# Refining an antibody Fv against a LuxR-type helix-turn-helix domain

An arginine at the start of a helix was the landmark of this site, where loops from both antibody chains met. It belongs to an HTH luxR-type domain-containing protein from Anaerolineaceae, of which the sequence below may be just one domain.

Target: MTQSCLQTTHRNSTLSPAKKTTLTRRQYQCLQLTAAGLTANAIAHRLEISERMVRAHLRDARLRLDARSTAEAVYLALKQNLLE

Starting Fv: VH: QVQLVQSGAEVKKPGESVKVSCKASGYTFTFYEMHWVRQAPGQGLEWMGWIIPIDDATQYNEKFKGRVTITADKSTSTAYMELSSLRSEDTAVYYCARLYIALDYWGQGTTVTVSS VL: DIQMTQSPSSLSASVGDRVTITCKASQNIFRFLAWYQQKPGKAPKLLISSATRLQSGVPSRFSGSGSGTDFTLTISSLQPEDFATYFCQQQLGQRLTFGQGTKVEIK

Every structure here was computed, and each reported effect rests on a model's assessment of the interface, not on measurement. Numbering runs sequentially along each chain. Antibody residues carry a VH or VL label, and unlabelled residues are the target's.

The landmark, Arg25, formed a salt bridge with VH Glu33 and hydrogen bonds with the CDR-L3 backbone. Each round changed the parent sequence, meaning the best design up to that point.

## Around Arg25 and Tyr28

Round 1 made VL Q91E in CDR-L3, where the glutamine's backbone hydrogen-bonded to Arg25 and Gln29. With this change, the predicted complex was much weaker, and the parent stayed. The glutamate kept those bonds, but the pose shifted. A charge may have been hard to accommodate here, even near an arginine.

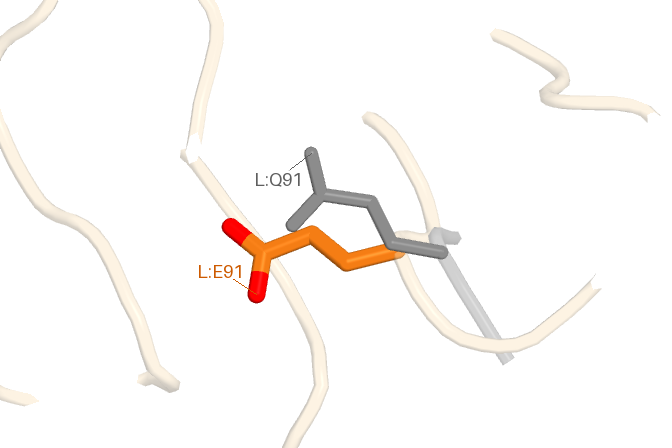
VL Q91E, with the old side chain gray and the new one orange; target residues, blue in these close-ups, are too distant to be drawn. Here and below, any dashes link polar atoms that lie close in one sampled model; the discussion ignores those that don't recur across predictions.

Round 2 made VH I101Y in CDR-H3, where isoleucine lay against Tyr28. Predicted binding moved upward, and the variant became the parent sequence. Tyrosine kept the Tyr28 contact, reached Leu82 and hydrogen-bonded to its backbone. A long ring with a polar tip probably suited a hydrophobic patch edged by exposed backbone.

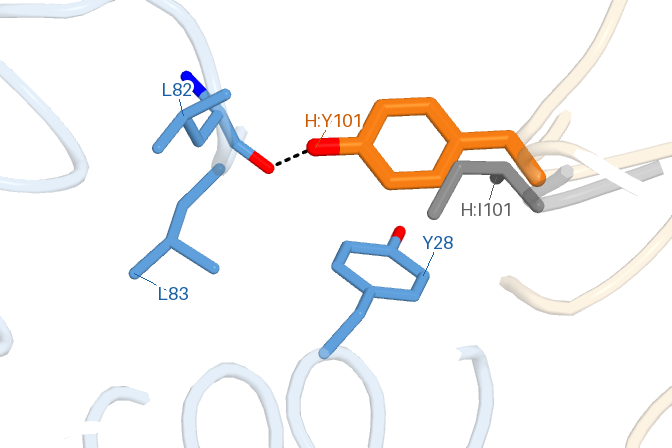
VH I101Y with Tyr28, Leu82 and Leu83.

Round 3 combined VH E33W, VH Y100Q and VL S50H. The original residues, respectively, paired with Arg25, rested on Thr22 and hydrogen-bonded to Tyr28. The complex was expected to form far less readily, and the variant was dropped. No reliable pose emerged. Losing the acidic partner of Arg25 was a plausible cause, though it was not tested alone.

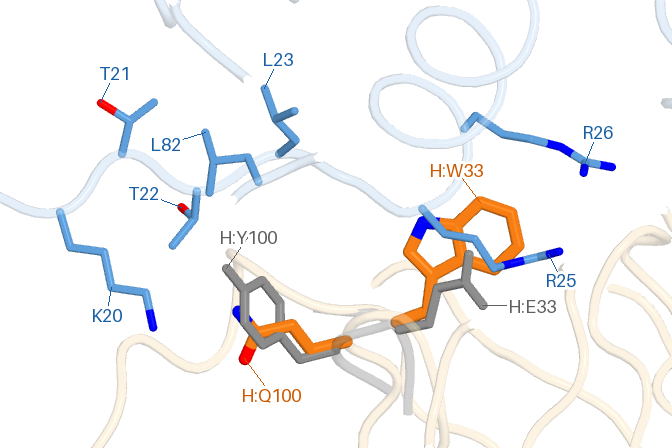
VH E33W and Y100Q laid onto the parent's pose, near Thr22, Arg25 and Arg26.

Round 4 paired the reversal VH Y101I with VL R31K and Q94N. VH Tyr101 spanned Tyr28 and Leu82, VL Arg31 touched Gln32 and Glu84, and VL Gln94 bonded to the Glu48 backbone. Predicted affinity declined from the parent, which was kept. Isoleucine reached only Tyr28, lysine found no stable partner, and asparagine bonded to Arg26 instead. Given round 2, losing the tyrosine probably contributed.

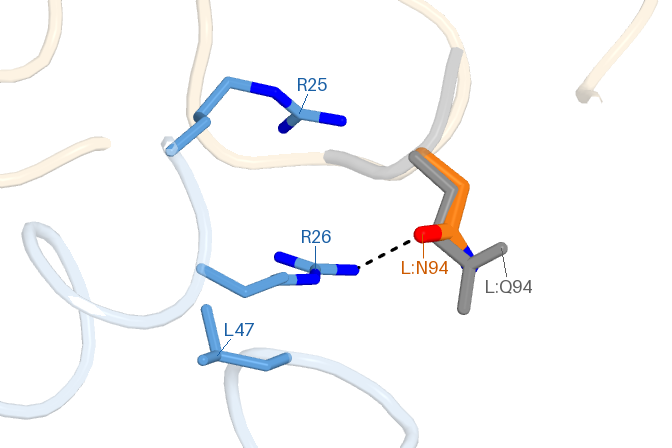
VL Q94N with Arg25, Arg26 and Leu47, the parent laid onto the new pose.

## The heavy-chain loops and their neighbours

Round 5 introduced VH F31W, VH Y101V and VL L96Y. VH Phe31 lay across Thr22, Leu23, Thr24 and Arg64, VH Tyr101 held Tyr28 and Leu82, and VL Leu96 grazed Arg25. The modelled complex was far weaker, so the parent stayed. With no trustworthy pose, crowding by the larger rings could not be separated from valine's short reach.

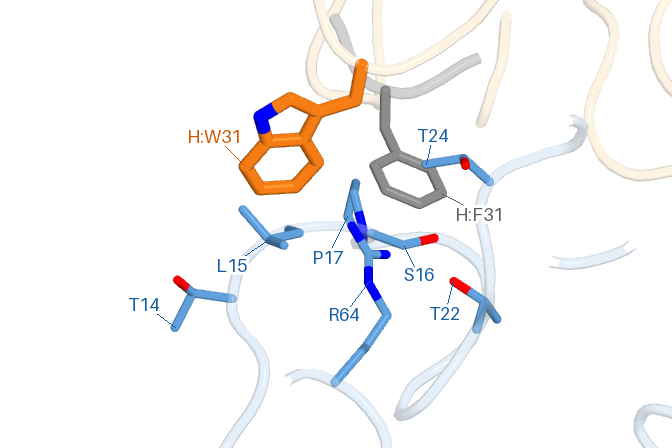
VH F31W with Thr22, Thr24 and Arg64.

Round 6 replaced the same residues, with the same starting contacts, through VH F31Y, VH Y101W and VL L96F. Predicted binding went down, and the variant was discarded. VH Tyr31 only brushed Ser4 and Cys5, VH Trp101 kept Tyr28 but missed Leu82, and VL Phe96 pressed against Arg25. The pose shifted, costing CDR-L3 backbone bonds to Arg25 and Arg26, which suggested that the added bulk displaced the Fv.

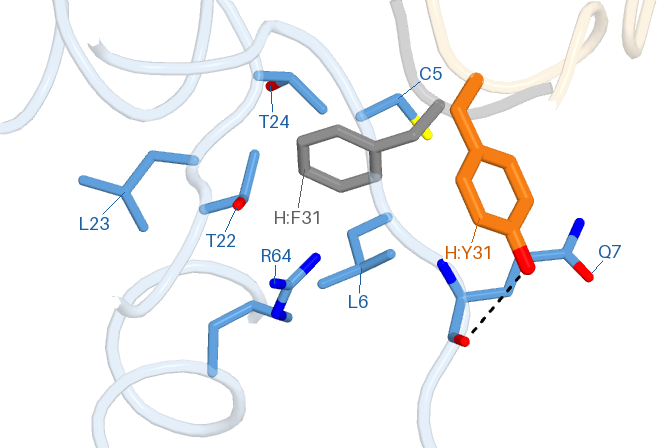
VH F31Y with Cys5, Thr22, Thr24 and Arg64.

Round 7 combined VH Y101D, at the Tyr28 and Leu82 patch, with VL R53H, whose arginine bonded to the Asn81 backbone and formed a salt bridge with Glu84. The complex was predicted to form much less readily, leaving the parent in place. The pose was uncertain, but aspartate seemed ill suited to a hydrophobic patch, and mostly neutral histidine a poor partner for Glu84.

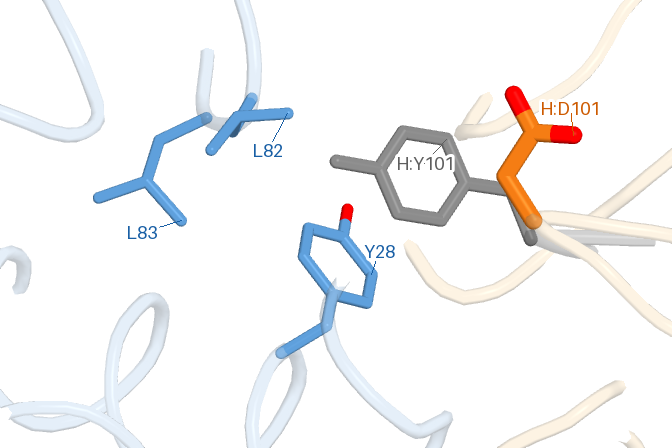
VH Y101D laid onto the parent's pose, beside Tyr28, Leu82 and Leu83.

Round 8 made VH Y101S, VL S50D and VL L96V. The tyrosine and serine both engaged Tyr28, while the leucine skimmed Arg25. Computed affinity fell far below the parent's, and nothing was retained. The model could not place the Fv with confidence. Removing the ring while adding an acid near Glu84 may have undermined this region.

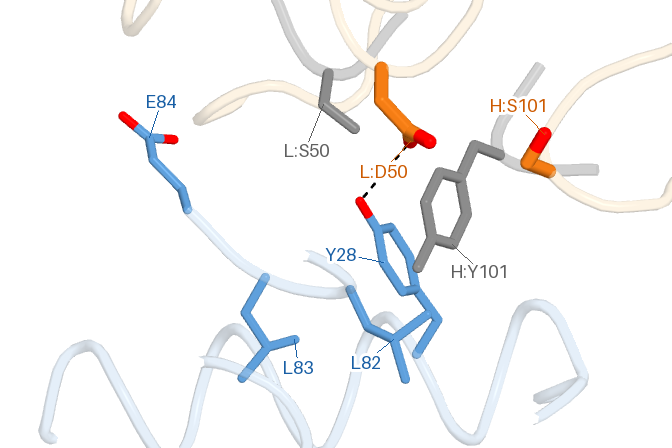
VH Y101S and VL S50D with Tyr28, Leu82 and Glu84.

Round 9 made VH L99I and Y100T, where leucine rested on Arg25 and tyrosine on Thr22. The predicted complex was tighter, and this became the parent sequence. Both new residues kept the same partners, so contacts did not explain the gain. Their β-branched side chains may have steadied CDR-H3, but neither could be credited alone.

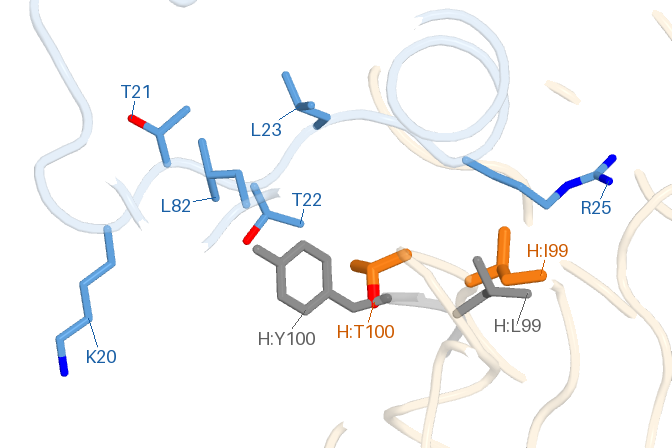
VH L99I and Y100T with Thr22, Leu23 and Arg25.

## The light-chain loops and the rim

Round 10 combined VH F31D, VL R53T and VL Q94T. The phenylalanine covered Thr24 and Arg64, the arginine held Asn81 and Glu84, and the glutamine bonded to the Glu48 backbone. Predicted binding dropped steeply, and the parent stayed. VH Asp31 and VL Thr94 made only glancing contact, while VL Thr53 traded the salt bridge for a hydrogen bond. The shorter side chains probably gave up too much reach.

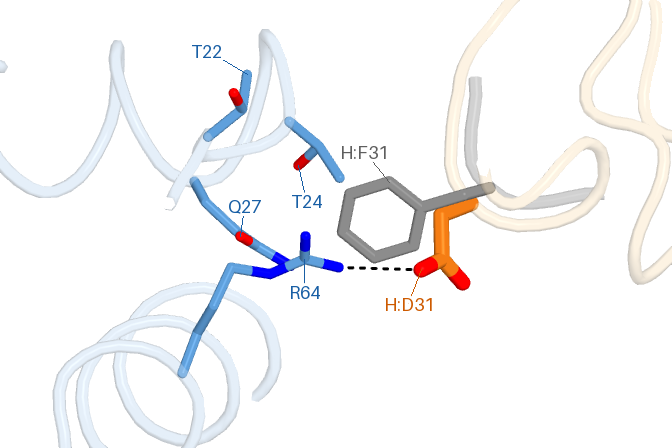
VH F31D with Thr22, Thr24 and Arg64.

Round 11 made VL T52S, at a threonine that just brushed Glu84. The complex was expected to form about as readily, so the parent was kept. Serine had no lasting contact, suggesting that the lost methyl group had contributed little.

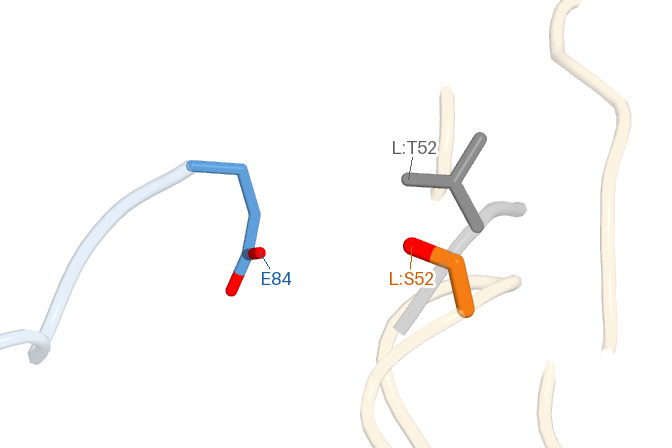
VL T52S beside Glu84.

Round 12 made VL L92I, where leucine lay against Leu47 and bonded to Arg26 through its backbone. Predicted affinity hardly departed from the parent's, and the change was not adopted. Isoleucine preserved both interactions, as might be expected of an equally hydrophobic isomer.

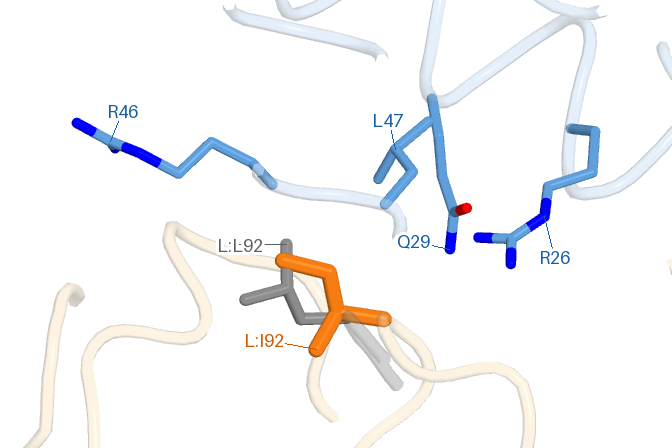
VL L92I with Arg26, Gln29, Arg46 and Leu47.

Round 13 made VL G93F, at a glycine whose backbone bonded to Arg25. The modelled complex was much weaker, and the parent stayed. Phenylalanine kept that bond and touched Glu48, but VL Gln94 lost its bond to the Glu48 backbone. The loop may have needed glycine's small size or flexibility.

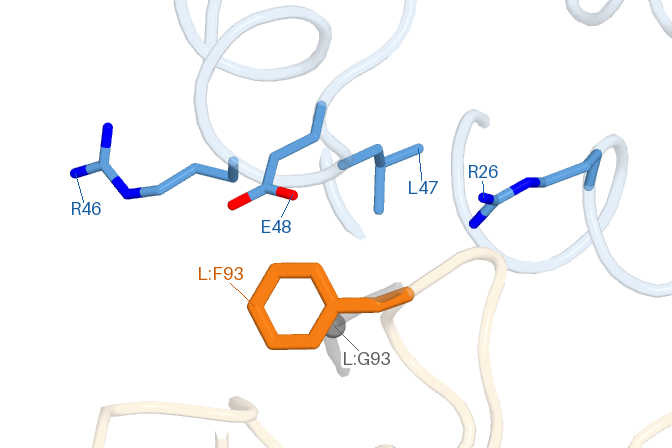
VL G93F with Arg26, Leu47 and Glu48.

Round 14 combined VH Y101E with VL F30M and F32M. VH Tyr101 by then touched Leu23 as well as Tyr28 and Leu82. VL Phe30 met Leu33, Leu38 and Arg46, and VL Phe32 covered Tyr28, Gln29, Gln32 and Leu33. Predicted binding fell sharply, and the variant was dropped. No dependable pose was found, plausibly because flexible side chains could not replace the flat rings.

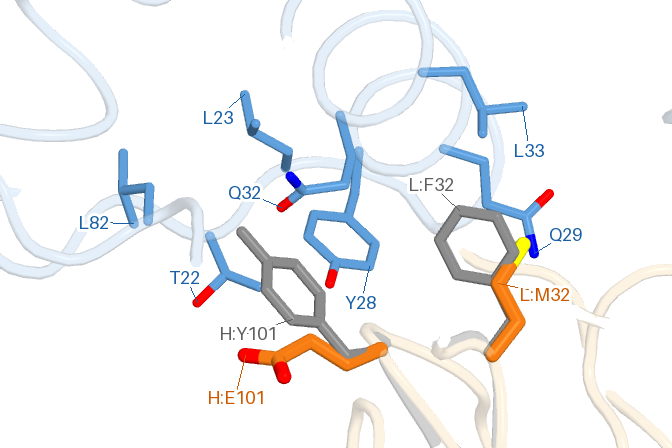
VH Y101E and VL F32M laid onto the parent's pose, with Tyr28, Gln32, Leu33 and Leu82.

Round 15 made VH T30D, at a CDR-H1 threonine with no stable target contact. The complex was predicted to form about as readily, and the parent was retained. Aspartate found no partner either. VH Tyr32 took over Thr24 and Arg64 from VH Phe31, apparently an even exchange.

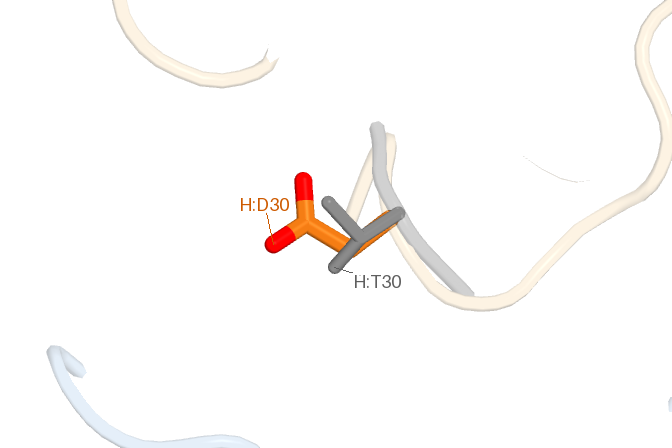
VH T30D, with no target residue near enough to be drawn.

Round 16 paired VH Y101F with VL F30L. The tyrosine touched Leu23, Tyr28 and Leu82 and bonded to the Leu82 backbone, while the phenylalanine spanned Leu33, Leu38 and Arg46. Computed affinity declined greatly, so the parent stayed. VH Phe101 still met Tyr28 and Leu82 but lacked the hydroxyl for that bond, and VL Leu30 reached only Leu33. Either loss could have mattered.

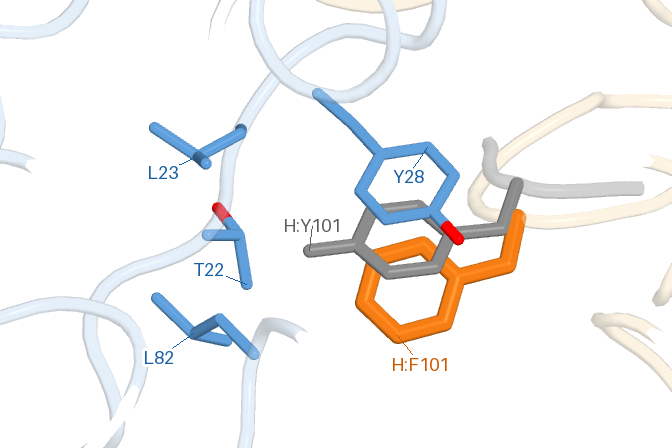
VH Y101F with Leu23, Tyr28 and Leu82.

Round 17 brought together VH T30D, VL N28W and VL L92I. The threonine had no steady partner, the asparagine grazed Arg46, and the leucine engaged Arg26 and Leu47. The predicted complex was tighter, and all the changes were kept. VL Trp28 settled against Arg46, while VL Phe30 released Arg46 and Leu38, and VL Arg31 left Gln32. VH Asp30 remained unpaired and VL Ile92 kept its contacts. As those two changes had been neutral singly, the tryptophan was the likeliest contributor, perhaps through a cation–π interaction, though it was never tested alone.

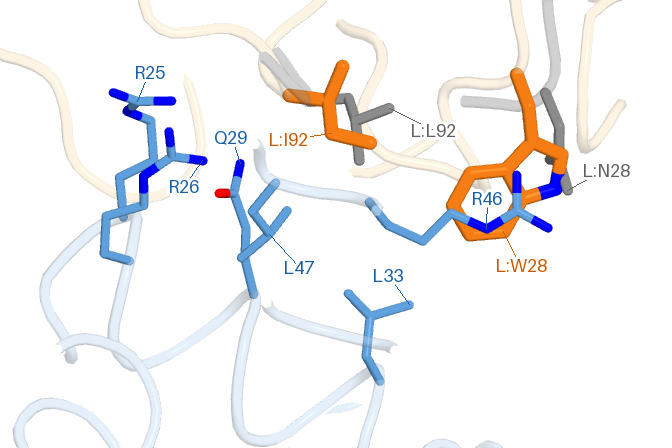
VL N28W and L92I with Arg26, Leu33, Arg46 and Leu47.

## The whole interface

The round 17 design was the best overall, with a confidently modelled interface and far better predicted binding than the start. It carried VH T30D, L99I, Y100T and I101Y, and VL N28W and L92I.

Final Fv: VH: QVQLVQSGAEVKKPGESVKVSCKASGYTFDFYEMHWVRQAPGQGLEWMGWIIPIDDATQYNEKFKGRVTITADKSTSTAYMELSSLRSEDTAVYYCARITYALDYWGQGTTVTVSS VL: DIQMTQSPSSLSASVGDRVTITCKASQWIFRFLAWYQQKPGKAPKLLISSATRLQSGVPSRFSGSGSGTDFTLTISSLQPEDFATYFCQQQIGQRLTFGQGTKVEIK

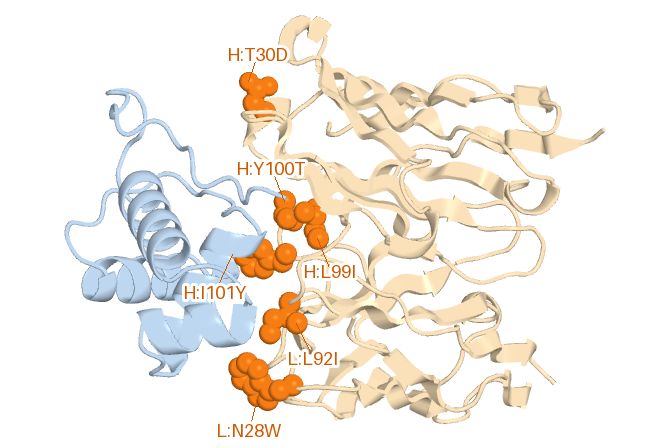
The final complex, with the target pale blue, the Fv pale orange and side chains that differ from the start as orange spheres.

For this target, the predictions favored tyrosine at VH 101, where its ring covered Tyr28 and Leu82 and its hydroxyl could reach backbone. Around Arg25, they favored an intact CDR-L3 with neutral VL Gln91 and small VL Gly93, alongside acidic VH Glu33 and the VH Ile99 and Thr100 pair. Aromatic side chains at VL 28, 30 and 32 and VH 31, and a long, basic VL Arg53 facing Glu84, also belonged to the favored design, although these positions and VH 33 were only changed in combinations. VL 92 accepted leucine or isoleucine, and VL 52 and VH 30 tolerated the small changes tried.

The predictions argued most directly against an acid at VL 91 and a bulky ring at VL 93. They also disfavored every combination that removed VH Tyr101 or took away the charged partners of Arg25 or Glu84.